The binder covered a largely nonpolar surface of a bacterial fasciclin domain-containing protein, spanning several helices and neighbouring strands, with a polar loop at one edge.

Target sequence: MPRRCRFVHVRPSRTVQAAGLESALTGPGPFTVFAPTDAAFNALPAGALNALLQDPQALSEVLLYHVVSGKVLAADVVNLTSATTLQGQSVTIDASNGVLVNDAQVIQTDVEASNGVIHVIDKVLLP

Starting sequence of the 65-residue minibinder: SNKELFAKAAEAMGGWLKILGVNPEEIKTAEDVEKAFDEAMKKYSDKVKKPLKIIKDIFKDLLNS

Predicted starting complex, target first:
Amino acid sequence: MPRRCRFVHVRPSRTVQAAGLESALTGPGPFTVFAPTDAAFNALPAGALNALLQDPQALSEVLLYHVVSGKVLAADVVNLTSATTLQGQSVTIDASNGVLVNDAQVIQTDVEASNGVIHVIDKVLLP
Amino acid sequence: SNKELFAKAAEAMGGWLKILGVNPEEIKTAEDVEKAFDEAMKKYSDKVKKPLKIIKDIFKDLLNS
Repeated sequence: MPRRCRFVHVRPSRTVQAAGLESALTGPGPFTVFAPTDAAFNALPAGALNALLQDPQALSEVLLYHVVSGKVLAADVVNLTSATTLQGQSVTIDASNGVLVNDAQVIQTDVEASNGVIHVIDKVLLP
Repeated sequence: SNKELFAKAAEAMGGWLKILGVNPEEIKTAEDVEKAFDEAMKKYSDKVKKPLKIIKDIFKDLLNS
């Protein structure tokens, strides 16, 4: 039985996703940023923040894990179960009782700028 | 209102500024944000600078709006 070779009528392809990510990294946006509070950073395990600061690859991945391409407002979030971050992995979204992004509670939504939106969260997101 | 928006921005930026080793109380304008992020980015590779630049630009725009 020959394998079914499906053409890329199904979108987006890996090539399209790669191009979109590169454009998001070099363009003006818009972007969505999940911004942990000071308390969220203080809740990290002892030494975890310092380890990130000493590891540029890990720090880059964590920073990108807090950024999503596009302006994702709280009204848009209620229709999502996940969002793909600029790091490449997705965050899980649960809007059933407030908004959770992975295990982090969104405590303030829709801090809007013209080039994006900020959502304040109570935990640091780790891929 | 701008006052409420500014208070929200200050809280959100405080966590990120702590990572950068920047005193949040010294940040009052979009130019202050740009200088703080640019100075902190000097010690990082391009892999770290790109996401920091995205975060910087959003916070700058928030303070200008």

All structures and binding changes were computed, and none was measured in the lab. Each variant carried binder substitutions made in the best design at that point, called the parent sequence.

## Variant 1

One would expect the Lys8Ala, Glu11Thr and Val48Trp variant to bind far more weakly than the parent sequence. No reliable complex emerged. Lys8 had lain against target Val111, and Val48 against target Pro56, Leu59 and Ser60. Tryptophan may have crowded that helical surface, though its effect was not isolated.

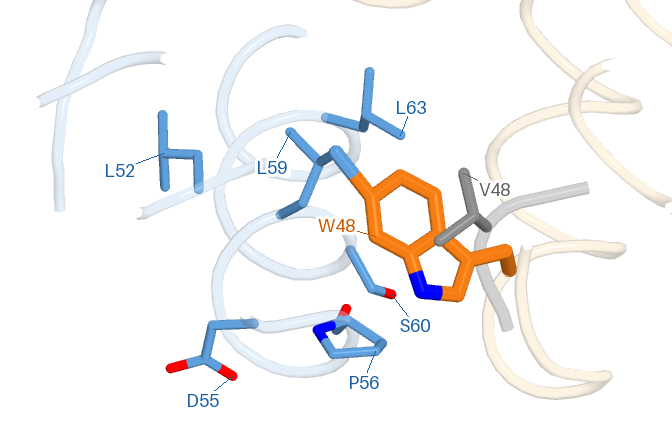
Val48Trp near target Pro56, Leu59 and Ser60, with the old side chain gray, the new one orange and target residues blue. The close-ups each come from a single predicted structure, whose polar contacts are dashed; the discussion ignores those that don't recur across predictions.

## Variant 2

Under Ile54Tyr, Asp57Met and Leu62Lys, predicted binding was severely impaired. The model could not settle on a pose. Ile54 had touched target Phe31, Asp57 had a backbone hydrogen bond with target Asn115, and Leu62 had covered target Val111 and Ala113, a patch probably ill suited to a charge.

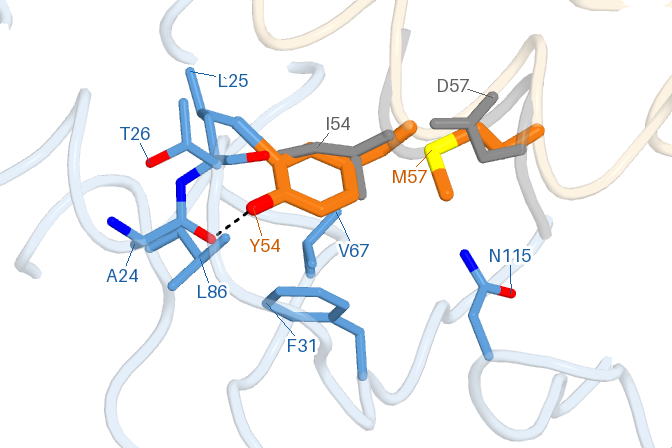
Ile54Tyr and Asp57Met near target Phe31 and Asn115.

## Variant 3

In this binder, Asp61Leu sharply reduced predicted binding. The binder's placement became uncertain. Asp61 had hydrogen-bonded to both the side chain and backbone of target Ser114. Leucine's side chain can do neither, so a polar anchor was probably lost.

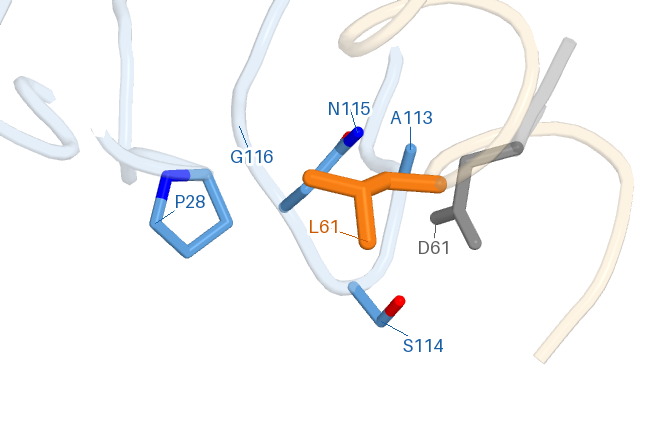
Asp61Leu, overlaid on the parent's pose, near target Ala113, Ser114 and Asn115.

## Variant 4

Ile54Val was expected to leave binding about as it was. Valine kept the contact with target Phe31 and also met target Leu25, suggesting that a smaller branched hydrocarbon sufficed. The parent sequence was retained.

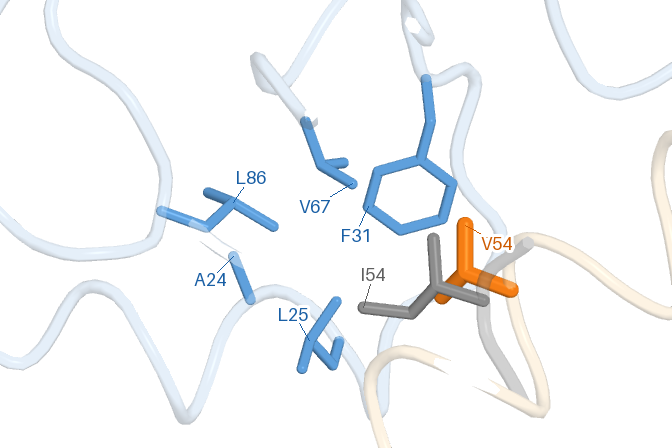
Ile54Val near target Leu25 and Phe31.

## Variant 5

Per the model, Leu5Lys, Lys50Ile and Ile58Leu probably boosted affinity. Ile50 reached target Leu25, whereas Lys50 had lacked a steady partner. Leu58 kept target Val33 and Ile118 and added Asn115 and Gly116, while Lys5 made no lasting contact. The extra packing may have outweighed the loss of backbone hydrogen bonds to target Asp38 and Asn115. This became the parent sequence.

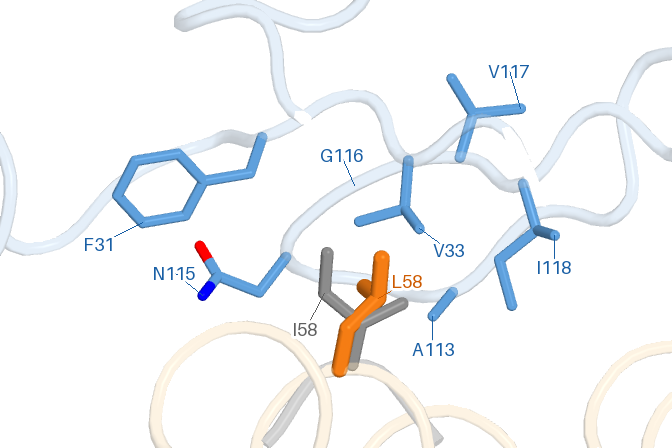
Ile58Leu near target Val33, Asn115, Gly116 and Ile118.

## Variant 6

One would expect the Gly15Met, Val48Ile and Leu58Ile variant to bind much more weakly. It gave no dependable pose. Gly15 had grazed target Pro36, Thr37, Asp38 and Phe41, perhaps leaving no room for methionine, but the two subtler substitutions could not be ruled out.

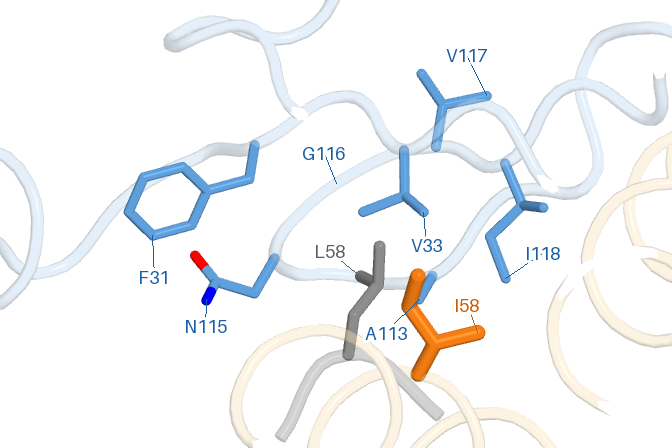
Leu58Ile, overlaid on the parent's pose, near target Val33, Gly116 and Ile118.

## Variant 7

With Trp16Phe, Ile50Leu and Leu58Ala, modelled binding was impaired. Phe16 traded target Phe41 and His66 for Val33, Leu50 lost target Leu25, and Ala58 kept only target Ile118. Thinner nonpolar packing was a plausible cause.

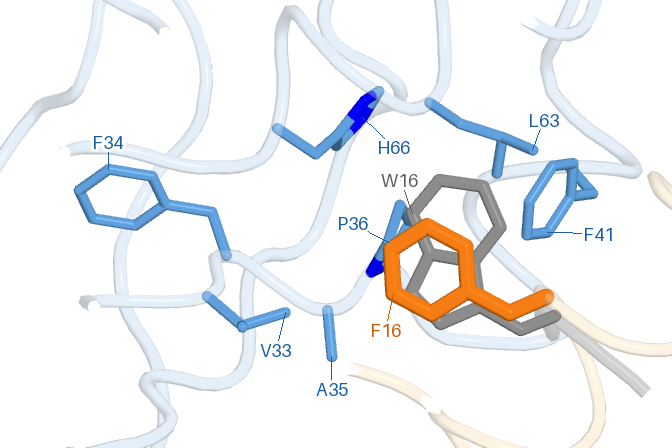
Trp16Phe near target Val33, Pro36, Phe41 and His66.

## Variant 8

Lys18Gln, Lys47Asn and Pro51Asp greatly reduced predicted binding. The complex was left poorly defined. Lys18 had formed a salt bridge with target Asp38, which neutral glutamine cannot do, and Lys47 had hydrogen-bonded to target Gln57. Asp51 also put a charge where proline had met target Leu63 and Leu64. Any of these could have contributed.

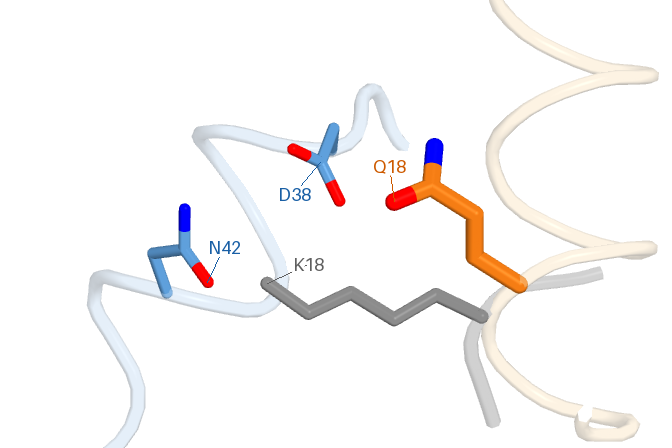
Lys18Gln, overlaid on the parent's pose, near target Asp38 and Asn42.

## Variant 9

Lys8Ile, Ile55Leu and Leu62Tyr were expected to weaken binding severely. No convincing pose was found. Lys8 and Ile55 had only brushed the target, whereas Leu62 had rested on target Val111, Ala113 and Ile118, where tyrosine may have been too bulky.

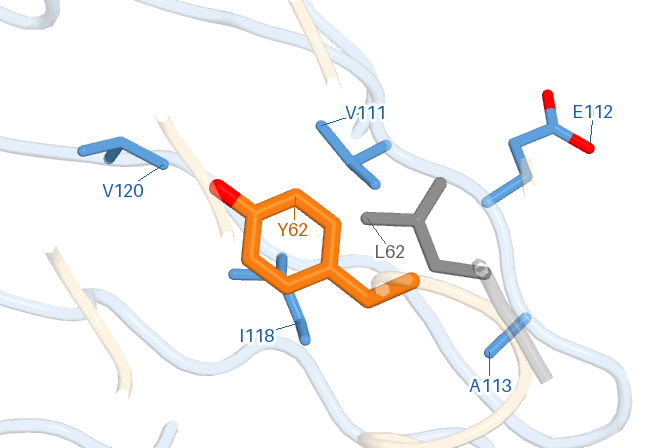
Leu62Tyr near target Val111, Ala113 and Ile118.

## Variant 10

Per the model, Tyr44Phe probably lowered affinity a great deal. The binder had no reliable placement. Tyr44, in a binder loop, had leaned on target Leu59, which phenylalanine should also manage. The contacts did not explain why the hydroxyl mattered.

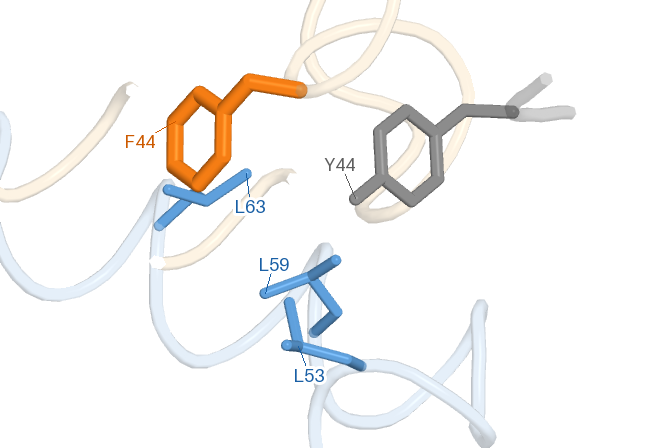
Tyr44Phe, overlaid on the parent's pose, near target Leu53, Leu59 and Leu63.

## Variant 11

One would expect the Ile19Glu, Ile54Leu and Leu58Asp variant to bind far less tightly. Its pose was uncertain. Ile19 had touched target Phe41 and Leu49, and Leu58 target Val33 and Ile118, so burying carboxylates there was probably costly. The effect of Leu54, by target Leu25 and Phe31, could not be separated.

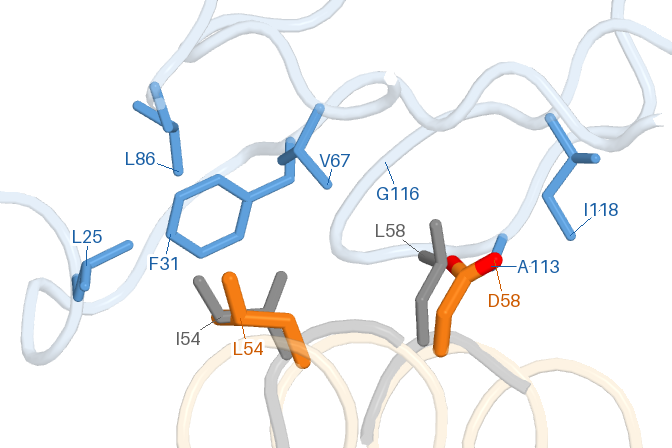
Leu58Asp and Ile54Leu, overlaid on the parent's pose, near target Leu25, Phe31 and Ile118.

## Variant 12

Under Gly15Met, Trp16Met and Ile55Leu, computed binding was heavily impaired. No stable placement emerged. Trp16 had spanned target Ala35, Pro36, Phe41, Leu63 and His66. Losing its ring could have mattered, but Gly15Met and Ile55Leu had each already appeared in a variant that fared as poorly.

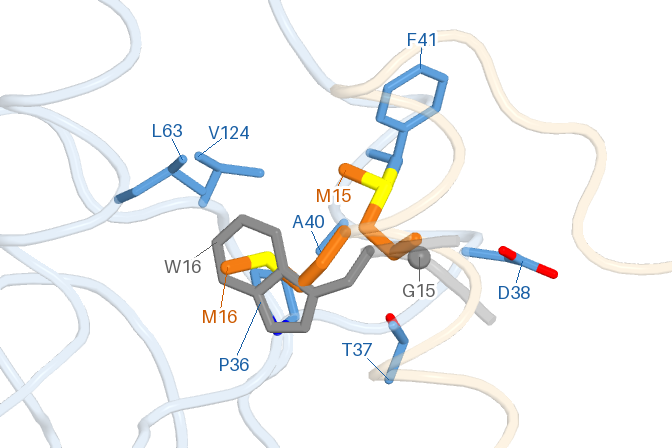
Trp16Met and Gly15Met near target Pro36, Asp38, Phe41 and Leu63.

## Variant 13

On its own, Trp16Phe boosted predicted binding. The smaller ring kept target Ala35, Pro36 and Leu63, gave up Phe41 and His66, and gained Val33, while binder Lys18 now lay against target Phe41. This apparently better fit suggested that variant 7 had suffered from Ile50Leu, Leu58Ala or both. The variant became the parent sequence.

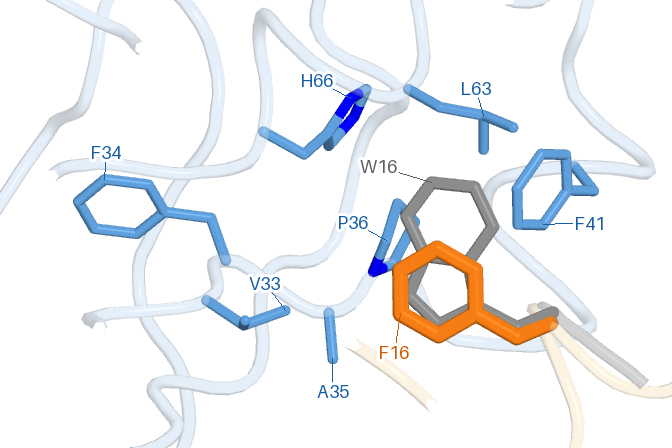
Trp16Phe near target Val33, Ala35, Pro36 and Leu63.

## Variant 14

Ile54Thr was expected to weaken binding greatly. The model offered no trustworthy pose. Ile54 had nestled against target Leu25, Phe31 and Val67. Similarly shaped valine had been tolerated in an earlier parent sequence, so threonine's hydroxyl was the likely problem in this oily patch.

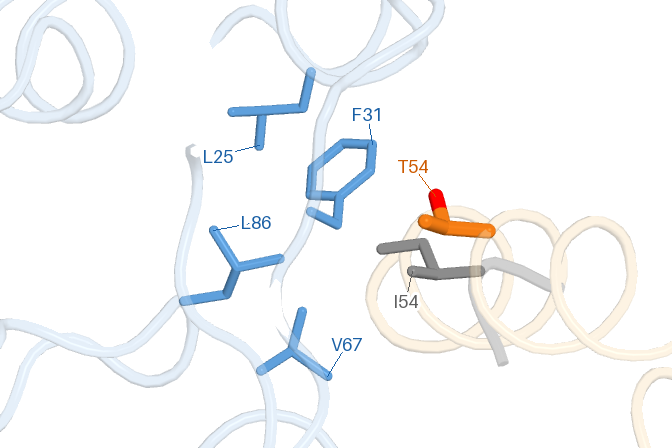
Ile54Thr near target Leu25, Phe31 and Val67.

## Variant 15

Per the model, Lys5Trp, Lys18His and Lys47Leu probably lowered affinity sharply. Trp5 gained a contact with target Val111. However, His18 replaced the salt bridge to target Asp38 with a hydrogen bond and lost target Phe41 and Asn42, while Leu47 kept target Ser60 but lost Gln57. The polar losses may have outweighed the new packing.

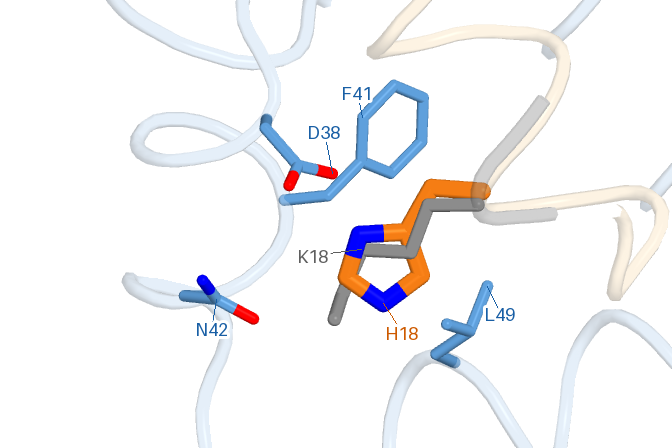
Lys18His near target Asp38, Phe41 and Asn42.

## Variant 16

One would expect the Lys8Arg, Glu11Lys and Ile54Pro variant to bind much less tightly. Its complex was unresolved. Lys8 and Glu11 had merely skimmed target Gln108. Proline was the likelier cause, since it could distort the binder's third helix where Ile54 had met target Leu25, Phe31 and Val67.

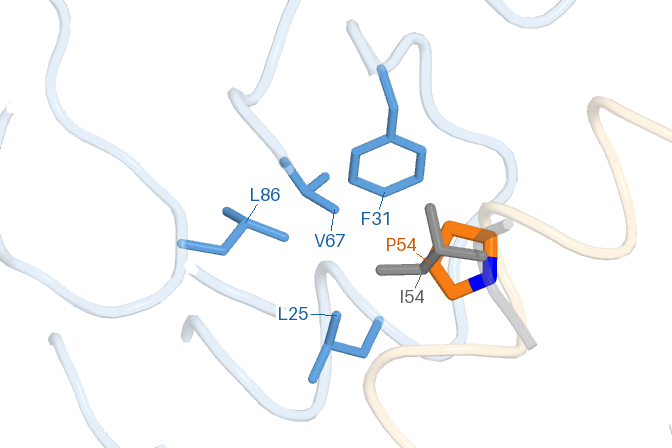
Ile54Pro, overlaid on the parent's pose, near target Leu25, Phe31 and Val67.

## Variant 17

With Phe16Met, Pro51Val and Leu58Ile, predicted binding was improved. Met16 shifted to target Phe41 and His66 while keeping Leu63, and binder Met13 took over target Val33 and Ala35. Val51 added target Val67 to Leu63 and Leu64, whereas Ile58 retained only target Gly116. Binder Gly15 regained its backbone hydrogen bond to target Asp38, though Lys18 and Lys47 lost theirs to target Asn42 and Gln57.

Repacking may explain the gain, but no substitution could be credited alone. All were kept, and the presence of Met16 and Ile58 cast further suspicion on Gly15Met in variants 6 and 12.

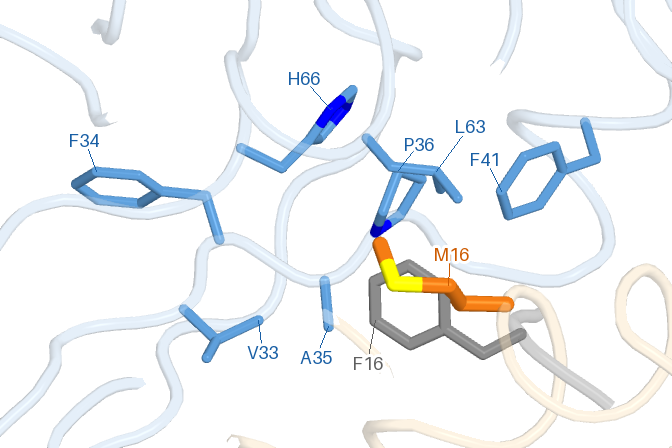
Phe16Met near target Phe41, Leu63 and His66.

## What the target favored

Variant 17 was the best design overall, with a confidently modelled interface and far better predicted binding than the start. It carried Leu5Lys, Trp16Met, Lys50Ile and Pro51Val, with position 58 back at isoleucine.

Final sequence: SNKEKFAKAAEAMGGMLKILGVNPEEIKTAEDVEKAFDEAMKKYSDKVKIVLKIIKDIFKDLLNS

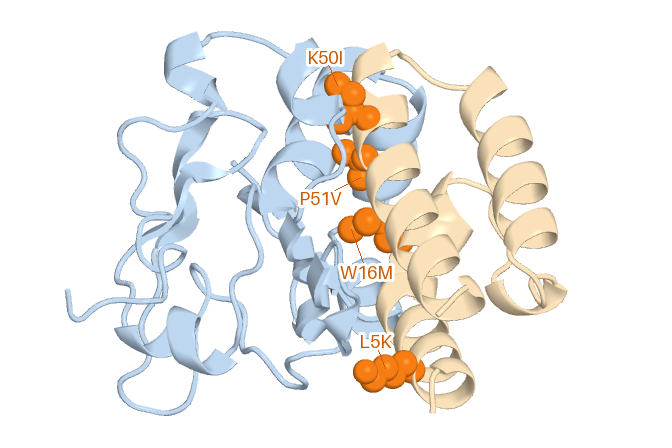
The final complex, with the target pale blue, the binder pale orange and side chains that differ from the start as orange spheres.

The predictions favored a nonpolar core of moderately sized side chains. Binder Met13, Met16, Ile19 and Leu20 covered target Val33, Ala35, Phe41, Leu49 and Leu63, while binder Val48 and Val51 lined the target helix from Leu59 to Leu64. Position 54 suited isoleucine or valine against target Phe31, position 58 isoleucine or leucine by target Gly116, and position 62 leucine on target Ala113.

Around that core, they favored binder Asp61 hydrogen-bonded to target Ser114, Lys18 paired with target Asp38, and tyrosine at 44. The clearest things to avoid were Asp61Leu, Tyr44Phe and Ile54Thr, each costly on its own. Combined substitutions argued less firmly against charges at 19, 51, 58 and 62, bulk at 15, 48 and 62, and proline at 54.